# Substitutions in a minibinder against a CDC48 N-terminal subdomain protein

The target is a CDC48 N-terminal subdomain domain-containing protein from Enterobacterales.

Target sequence: MSFVSQLSKSRSSASRTGGASIIVTQSYKPSTDSQELSIRVTSTLLKRAGIEIGDTVDVLHDPDLDVWMIKKIDGGLKITGKANAPTGLIRYTLKEGHARFTDDKSILPIRKTANEDLLEVDNDWIVFKVK

Starting binder sequence: MESLEERLRRVAEEQMERAARFAIAAFEEDGGKMSPEERRRSLKRLMRFLMRVIVQDLAEIIREEERQ

This is the structural model for those sequences.
Amino acid sequence: MSFVSQLSKSRSSASRTGGASIIVTQSYKPSTDSQELSIRVTSTLLKRAGIEIGDTVDVLHDPDLDVWMIKKIDGGLKITGKANAPTGLIRYTLKEGHARFTDDKSILPIRKTANEDLLEVDNDWIVFKVK
Amino acid sequence: MESLEERLRRVAEEQMERAARFAIAAFEEDGGKMSPEERRRSLKRLMRFLMRVIVQDLAEIIREEERQ
């Protein structure tokens, strides 16, 4: 009698997210004295939302609920990345009124990850809180 | 001086109002591309998410009280 191992084979290439579905980063750019918000989303999560790298999205934040939404729209922010990339990237310059993690540029960059227990997806949108 | 129970009730009511506004706004610019069935299903899923957010916010209020 012999046993067959039920361990699934797990070989992953390096991940830019460290296993998180979404990473949101606030960073400072000295060359232009400006700040950037970047959102990196796994291709798996994008696919669940029916969103592809190269699509355009809006990024919404409700300051009262502290909930983020990525929503596919025509003419929005382009999700960048190579074909077969494990993640897509959304970036934009922070302006007055945009959500941010801090007003103190001296402590940037700040990275936060999605709370996987407070993340939901459906066709054309992803909503989440960061932790 | 607001009691913990009164604070929880007030925050729950406020957060419910905010959640409803968020959900309505999220679908206002749909442009009619979504069928009524798709819209209803998507709205239901979004509202379930927002309910989880509200419950978590209320739980945090309780945790803050326990730390004091």
């Amino acid at each position: 009698m012999s046993f067959v191992s039920q361990l699934s084979k797990s070989r992953s290439s390096a991940s830019r997210t460290g296993g998180a579905s979404i990473i949101v980063t606030q960073s400072y750019k000295p060359s232009t004295d400006s700040q950037e918000l970047s959102i990196r989303v796994t291709s798996t999560l994008l696919k669940r939302a029916g969103i592809e790298i190269g699509d355009t999205v809006d990024v919404l934040h409700d300051p009262d609920l502290d909930v983020w939404m990525i929503k596919k729209i025509d003419g929005g922010l382009k999700i960048t990345g190579k074909a077969n990339a494990p993640t897509g990237l959304i970036r934009y310059t922070l302006k007055e009124g945009h959500a941010r993690f801090t007003d103190d540029k001296s402590i940037l960059p700040i990275r936060k990850t999605a709370n996987e227990d407070l993340l939901e997806v459906d066709n054309d949108w992803i909503v989440f809180k960061v932790k | 001086m607001e009691s913990l129970e009164e604070r929880l009730r007030r925050v729950a009511e406020e957060q419910m109002e905010r959640a409803a506004r968020f959900a309505i706004a999220a679908f206002e610019e749909d442009g009619g591309k979504m069928s009524p069935e798709e819209r209803r299903r998507s709205l239901k899923r979004l509202m379930r998410f927002l309910m989880r957010v509200i419950v978590q916010d209320l739980a945090e209020i309780i945790r803050e009280e326990e730390r004091q």

All structures and outcomes described here are computed predictions, and none has been verified by measurement.

## Trial 1: p.Arg45Lys

The starting binder is the first template, the best design so far on which each trial builds. Its Arg45, on helix 2, lies against the target's Trp125 and forms salt bridges with Glu120 and Asp122. Introducing p.Arg45Lys leaves predicted affinity about unchanged, and the template stays. Lysine keeps the packing and the Glu120 bridge, and a new hydrogen bond to the target's Val121 backbone may offset the lost Asp122 bridge.

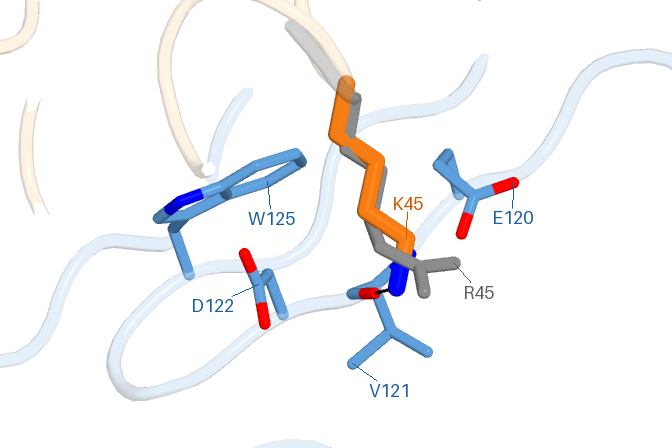
The p.Arg45Lys site, with the old side chain gray, the new one orange, and target Glu120, Val121, Asp122 and Trp125 blue. Only one of the repeated predictions is pictured each time, with dashes for its possible hydrogen bonds; the text goes by what most predictions agree on, which may be fewer bonds.

## Trial 2: p.Ala26Asp

Ala26, on helix 1, rests on the target's Met69 and makes a backbone hydrogen bond to its Lys71. Were the binder to take on p.Ala26Asp, the predicted result would be a loss of binding. Aspartate trades both contacts for a salt bridge with Lys71, probably poor compensation for placing a charge beside nonpolar Met69.

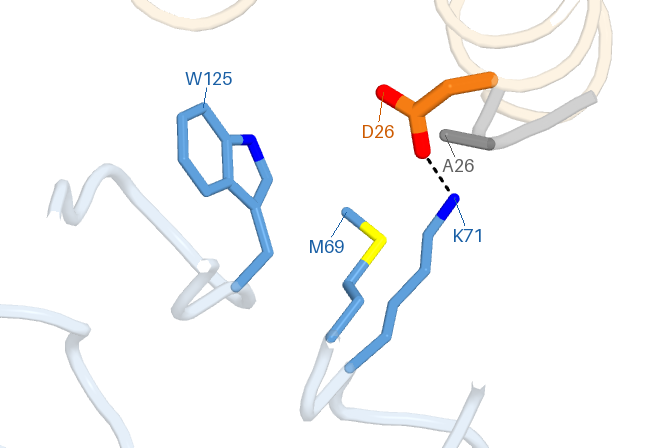
Substitution p.Ala26Asp with target Met69, Lys71 and Trp125.

## Trial 3: p.Phe22Ser, p.Ser42Ala and p.Arg52Pro

Phe22, on helix 1, covers the target's Asp62, Val67 and Met69. On helix 2, Ser42 hydrogen-bonds to target Trp125 and Arg52 pairs with target Glu120. The predicted verdict on changing them to serine, alanine and proline is poorer binding. Ser22 only hydrogen-bonds to Asp62, Ala42 grazes Trp125, and Pro52 meets target Leu118. Lost packing, lost polar bonds and helix strain from proline could all contribute.

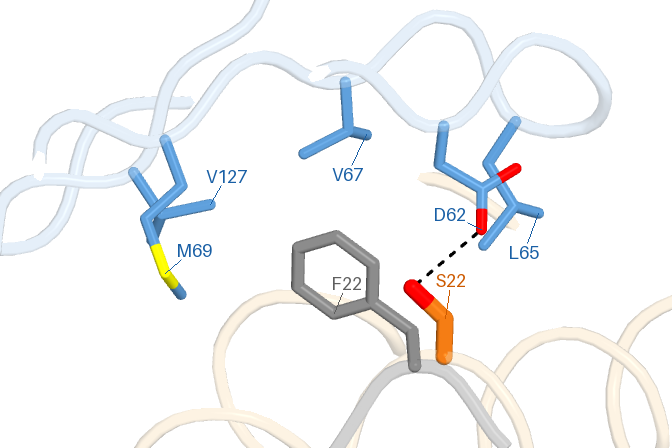
Substitution p.Phe22Ser with target Asp62, Val67 and Met69.

## Trial 4: p.Leu46Phe and p.Val53Arg

On helix 2, Leu46 contacts the target's Trp125 and Val127, and Val53 its Val67 and Lys129. The variant with phenylalanine and arginine here shows a large loss of predicted affinity. Phe46 adds target Met69, which binder Phe22 loses. Arg53 bonds to the target's Leu65 backbone but lies near the likewise positive Lys129. Crowding and repulsion are both plausible causes.

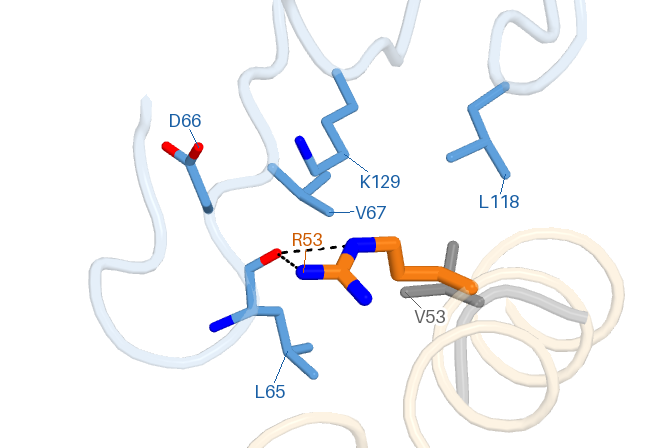
Substitution p.Val53Arg with target Leu65, Val67 and Lys129, the old binder laid onto the new pose.

## Trial 5: p.Arg18Pro and p.Ala26Ile

On helix 1, Arg18 lies along the target's Leu65 and forms a salt bridge with its Asp64, while Ala26 touches target Met69. Predicted binding strength with proline and isoleucine at these positions seems lower than for the template. Both retain the packing, but the salt bridge and the backbone bond to target Lys71 disappear. Proline may also distort the helix.

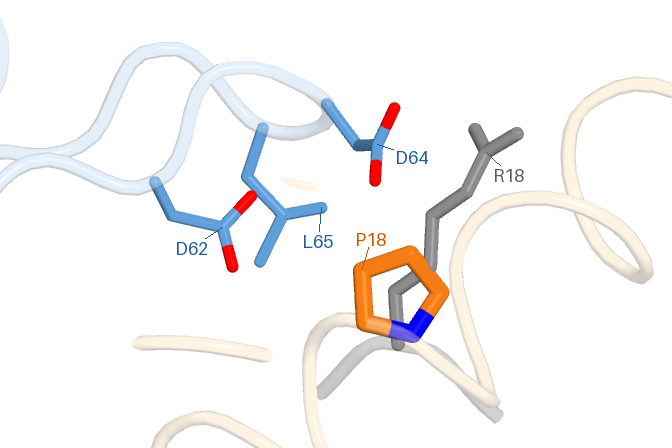
Substitution p.Arg18Pro with target Asp62, Asp64 and Leu65.

## Trial 6: p.Arg18Asn, p.Phe22Gln and p.Phe49Asn

Polar amides replace the binder's Arg18, Phe22 and Phe49. The first two contact the target between Asp62 and Met69, while Phe49, on helix 2, sits among target Val67, Leu118, Leu119, Glu120, Val127 and Phe128. These substitutions severely compromise predicted affinity. The binder can no longer be placed reliably, probably because so much nonpolar surface is removed at once.

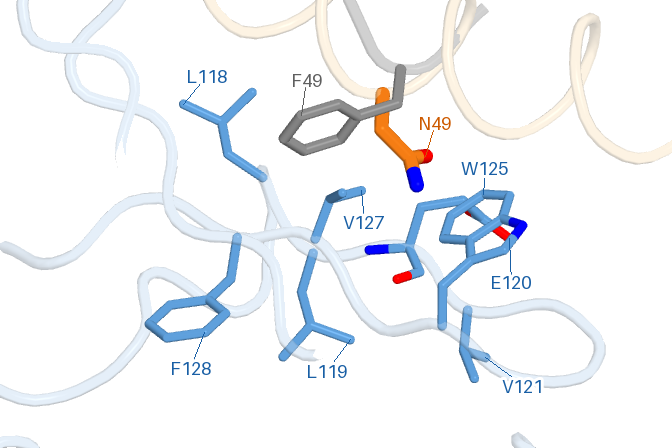
Substitution p.Phe49Asn with target Leu118, Val127 and Phe128, the variant laid onto the template's pose.

## Trial 7: p.Arg39Leu and p.Gln56Ala

On helix 2, Arg39 has no lasting contact with the target, and Gln56 leans on target Leu118. Introducing leucine and alanine increases predicted affinity, and this variant becomes the template. Leu39 stays clear of the target and Ala56 only brushes Leu118, so their own contacts do not explain the gain. It may be indirect, since binder Asp30 now pairs with target Lys71 and binder Ser42 bonds to target Asp122.

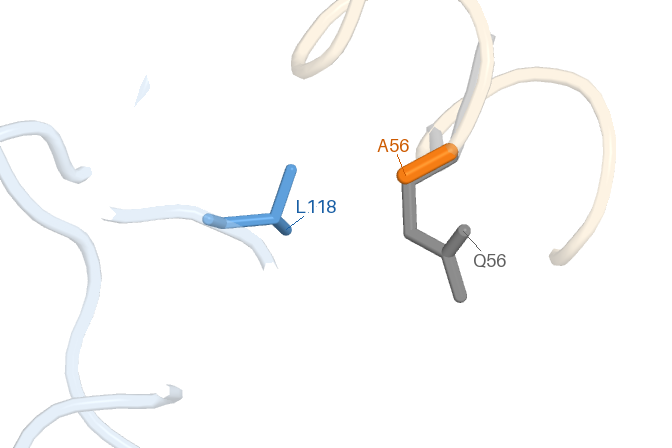
Substitution p.Gln56Ala with target Leu118.

## Trial 8: p.Phe22Met, p.Asp30Glu and p.Phe49Val

The binder's Phe22 and Phe49 both touch target Val67 and Val127, and its loop residue Asp30 pairs with target Lys71. Were the binder to take on Met22, Glu30 and Val49, a large loss of binding would be expected. Met22 loses Val127, Val49 loses Val67 and target Phe128, and Glu30 leaves Lys71 to lie near the target's negative Asp124. Thinner packing and repulsion probably combine.

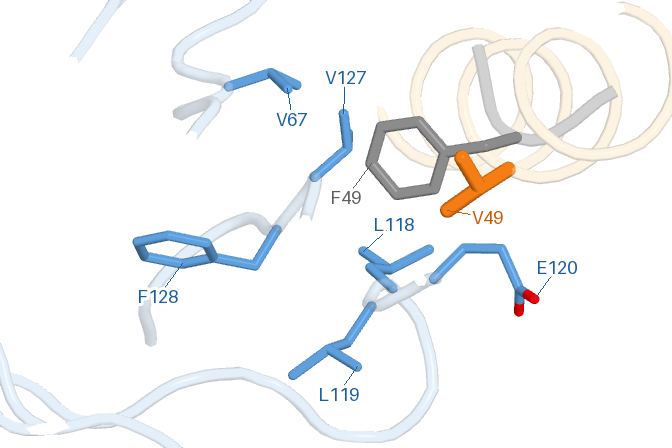
Substitution p.Phe49Val with target Val67, Leu118, Val127 and Phe128.

## Trial 9: p.Asp30Gln and p.Ser42Glu

Glutamine replaces Asp30, the partner of target Lys71, and glutamate replaces Ser42, which hydrogen-bonds to target Asp122 and Trp125. The overall prediction is much poorer binding. Gln30 scarcely reaches Lys71. Glu42 keeps the Trp125 bond but brings negative charge to Asp122, which loses its salt bridge with binder Arg41. Charge pairing thus appears to suffer at both sites.

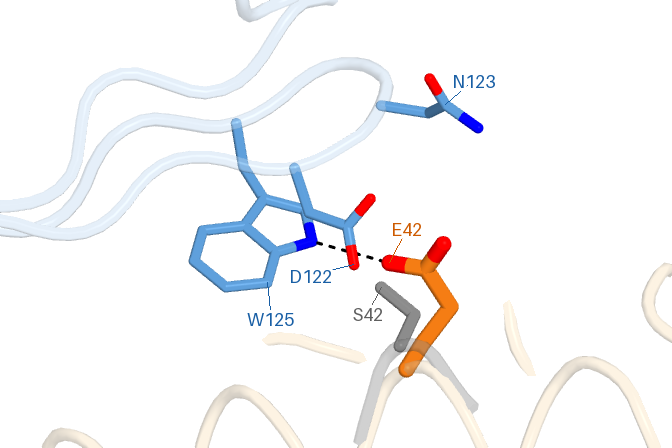
Substitution p.Ser42Glu with target Asp122, Asn123 and Trp125.

## Trial 10: p.Phe49Leu

Leucine replaces Phe49, whose ring spans the target's strands from Val67 to Leu118 and Phe128. The variant shows a large loss of predicted affinity. Leu49 keeps target Leu118, Leu119, Glu120 and Val127 but misses Val67 and Phe128, as valine does. Hydrophobicity alone seems insufficient, and the site probably needs the reach of an aromatic ring.

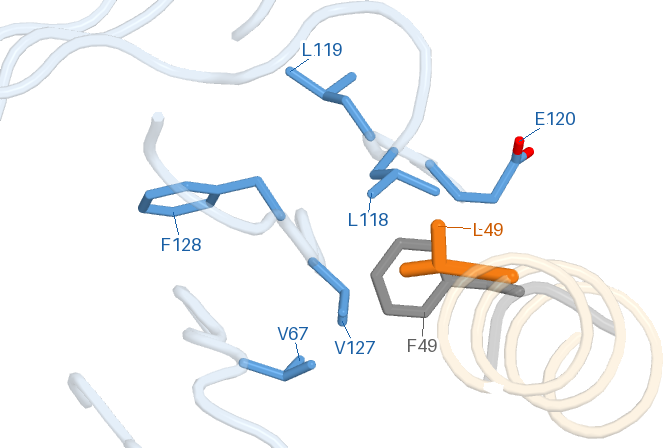
Substitution p.Phe49Leu with target Val67, Leu118, Val127 and Phe128.

## Trial 11: p.Arg45Trp

In this template, Arg45 lies across the target's Glu120, Asp122 and Trp125, forming a salt bridge with Glu120. Modelled binding strength for p.Arg45Trp seems far lower than for the template. Tryptophan touches the same residues without the bridge, suggesting that a bulky, uncharged ring is a poor partner for this acidic patch.

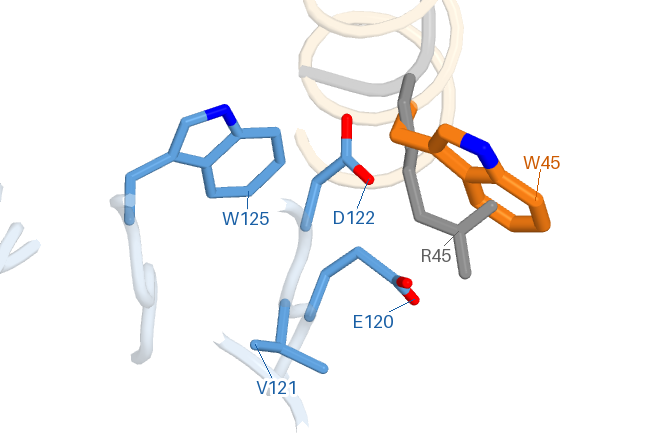
Substitution p.Arg45Trp with target Glu120, Asp122 and Trp125.

## Trial 12: p.Phe22Tyr and p.Ala26Asp

The binder's Phe22 covers target Asp62, Val67, Met69 and Val127, and its Ala26 shares Met69. Substituting tyrosine and aspartate greatly compromises predicted affinity. Tyr22 merely skims Asp62, and Asp26 again exchanges Met69 for target Lys71. Helix 1 apparently loses its nonpolar footing, although tyrosine's share is uncertain because p.Ala26Asp is unfavorable alone.

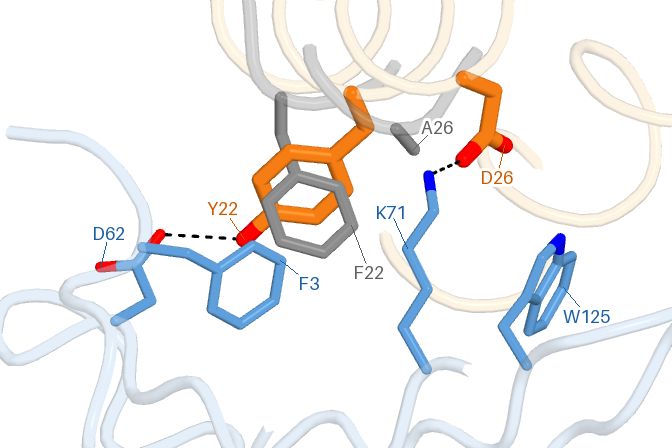
Substitutions p.Phe22Tyr and p.Ala26Asp with target Asp62, Lys71 and Trp125, the old binder laid onto the new pose.

## Trial 13: p.Phe22Ala, p.Arg45His and p.Phe49Tyr

This trial alters both binder rings that rest on target Val67 and Val127, along with the arginine paired with target Glu120. Introducing Ala22, His45 and Tyr49 leaves predicted affinity about unchanged, so the template stays. Ala22 makes little contact, His45 hydrogen-bonds to target Glu120 and Asp122, and Tyr49 keeps most of its packing while bonding to the target's Leu118 backbone. These bonds may compensate for the missing ring at position 22.

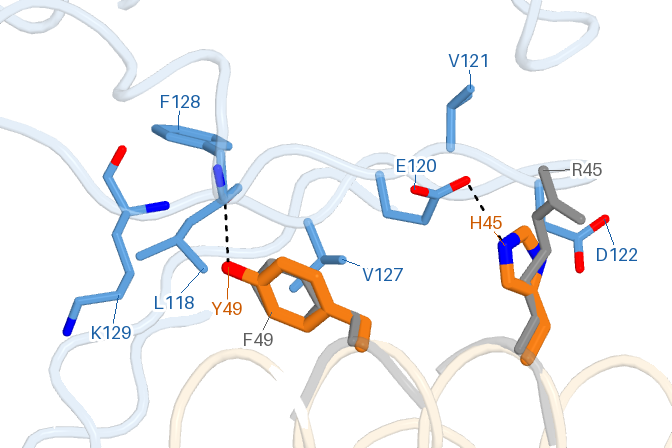
Substitutions p.Phe49Tyr and p.Arg45His with target Leu118, Glu120, Asp122 and Val127.

## Trial 14: p.Leu46Phe and p.Leu50Tyr

On helix 2, Leu46 sits against target Trp125 and Val127, while Leu50 lightly touches target Leu65 and Val67. Were they to become phenylalanine and tyrosine, the expected result would be weaker binding. Phe46 adds target Met69 and Tyr50 bonds to target Asp62 and covers Val67, which binder Phe22 and Val53 both lose. The larger rings may displace their neighbors.

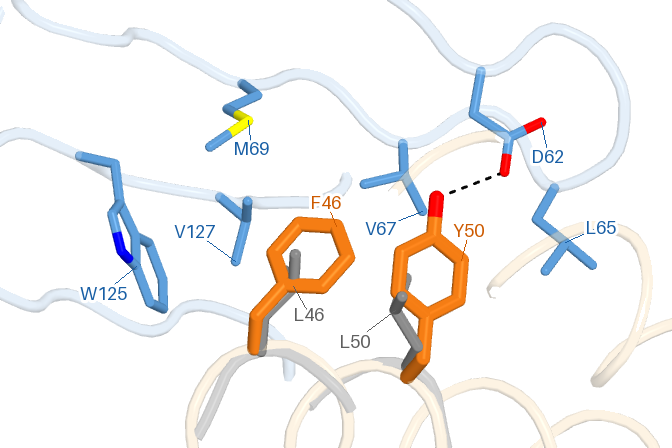
Substitutions p.Leu46Phe and p.Leu50Tyr with target Asp62, Val67, Met69 and Trp125.

## Trial 15: p.Ala25Arg, p.Glu29Arg and p.Arg45Lys

Arginines replace Ala25 on helix 1 and Glu29 in the loop, neither in steady contact with the target, and lysine replaces Arg45, the partner of target Glu120. The predicted verdict is improved binding, and all three enter the template. Lys45 bridges target Glu120 and Asp122 and bonds to the Val121 backbone. Arg25 just reaches target Leu60 and Asp62, and Arg29 target Asp58. Since p.Arg45Lys alone is neutral in the starting binder, added positive charge near these acids may contribute.

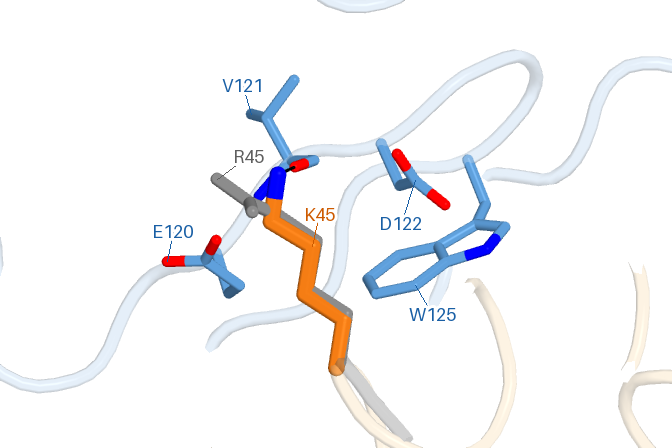
Substitution p.Arg45Lys with target Glu120, Val121, Asp122 and Trp125.

## Trial 16: p.Arg41Glu and p.Leu46Ser

On helix 2, Arg41 pairs with target Asp122, and Leu46 now nestles among target Met69, Trp125 and Val127. The variant with glutamate and serine shows a large loss of predicted affinity. No dependable bound arrangement emerges. Charge reversal beside Asp122 and removal of a hydrophobic anchor are both likely causes.

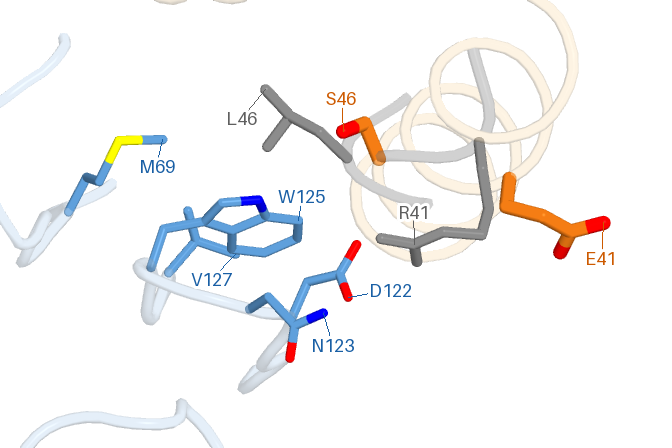
Substitutions p.Leu46Ser and p.Arg41Glu with target Met69, Asp122, Trp125 and Val127.

## Trial 17: p.Val55Ala

Val55, on helix 2, makes no persistent contact with the target. Predicted binding strength for p.Val55Ala seems level with that of the template, which is retained. Alanine is equally uninvolved, consistent with a position outside the interface.

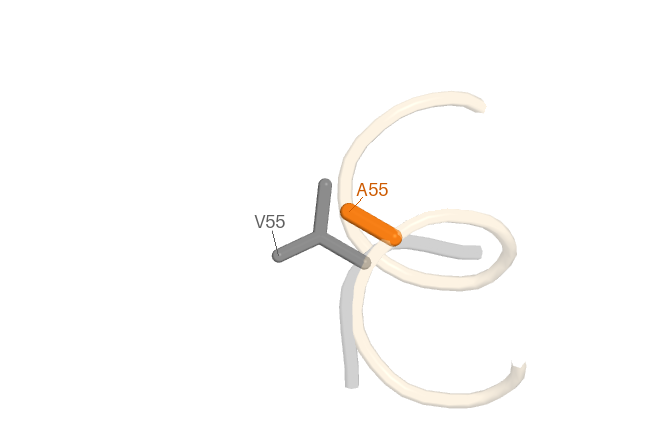
Substitution p.Val55Ala, with no target residue near enough to draw.

## Trial 18: p.Arg29Asn and p.Leu46Val

The binder's Arg29 grazes target Asp58, and its Leu46 contacts target Met69, Trp125 and Val127. Substituting asparagine and valine compromises predicted affinity. Asn29 has no stable partner, Val46 retains only Trp125, and binder Lys45 loses its bridge to target Asp122. Valine is probably too short, though the lost charge may also matter.

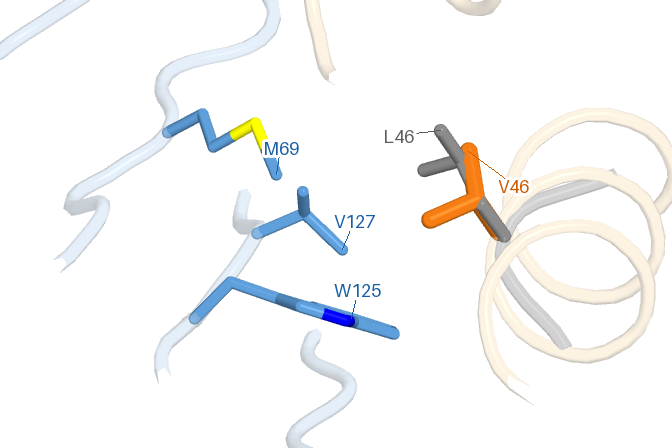
Substitution p.Leu46Val with target Met69, Trp125 and Val127.

## Trial 19: p.Glu14His

Glu14, on helix 1, has no steady partner on the target. The p.Glu14His substitution boosts predicted affinity and is kept. His14 rests against target Asp64 and hydrogen-bonds to it, binder Gln15 bonds to the Asp64 backbone, and binder Arg18 gains a salt bridge with target Asp62. Replacing a negative charge with a hydrogen-bond donor probably lets the helix settle against this acidic loop.

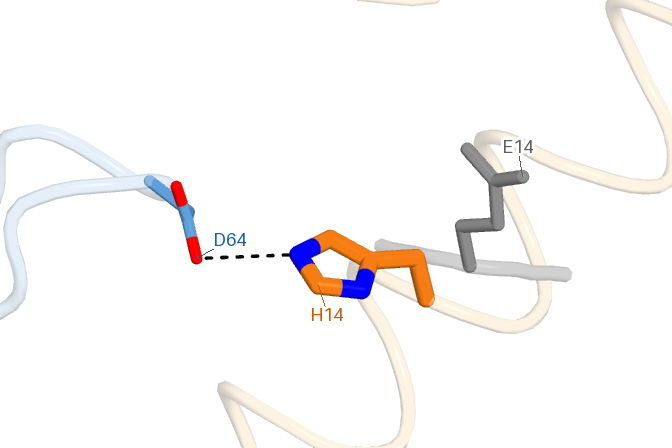
Substitution p.Glu14His with target Asp64.

## The final design and what the target favors

The best design carries p.Glu14His, p.Ala25Arg, p.Glu29Arg, p.Arg39Leu, p.Arg45Lys and p.Gln56Ala. It is predicted to bind far better than the starting binder, through a confidently modelled interface.

Final sequence: MESLEERLRRVAEHQMERAARFAIRAFERDGGKMSPEELRRSLKKLMRFLMRVIVADLAEIIREEERQ

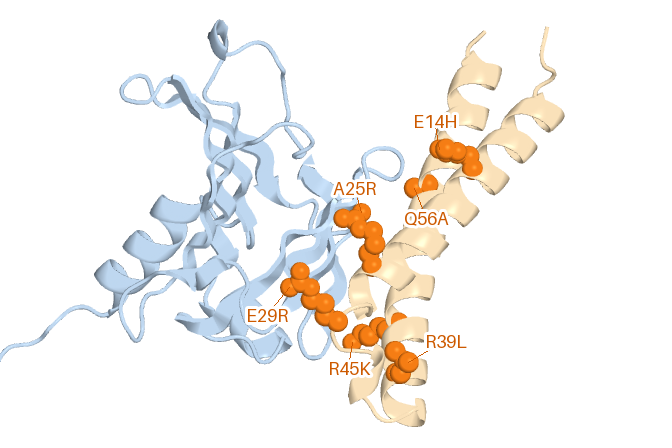
The final complex, with the target pale blue, the binder pale orange, and side chains that differ from the start as orange spheres.

The predictions favor a nonpolar center over the target's Val67, Met69, Leu118, Trp125 and Val127. Binder position 49 calls for an aromatic ring, with phenylalanine retained and tyrosine tolerated in one combination. Leucine appears to suit position 46, although it is never varied alone, and alanine suits position 26. Phe22 packs broadly, but its loss can apparently be offset.

Around this center, they favor positive charges and hydrogen-bond donors facing the target's acids: binder His14 and Arg18 toward target Asp64 and Asp62, and binder Arg41, Ser42 and lysine or arginine at 45 toward the target's Glu120 and Asp122 patch. Binder Asp30 supplies the opposite charge for target Lys71. The predictions disfavor aliphatic residues at 49, tryptophan at 45 and aspartate at 26. Combined substitutions argue, less conclusively, against acids at 41 or 42, arginine at 53, larger rings at 46 and 50, and proline within either helix.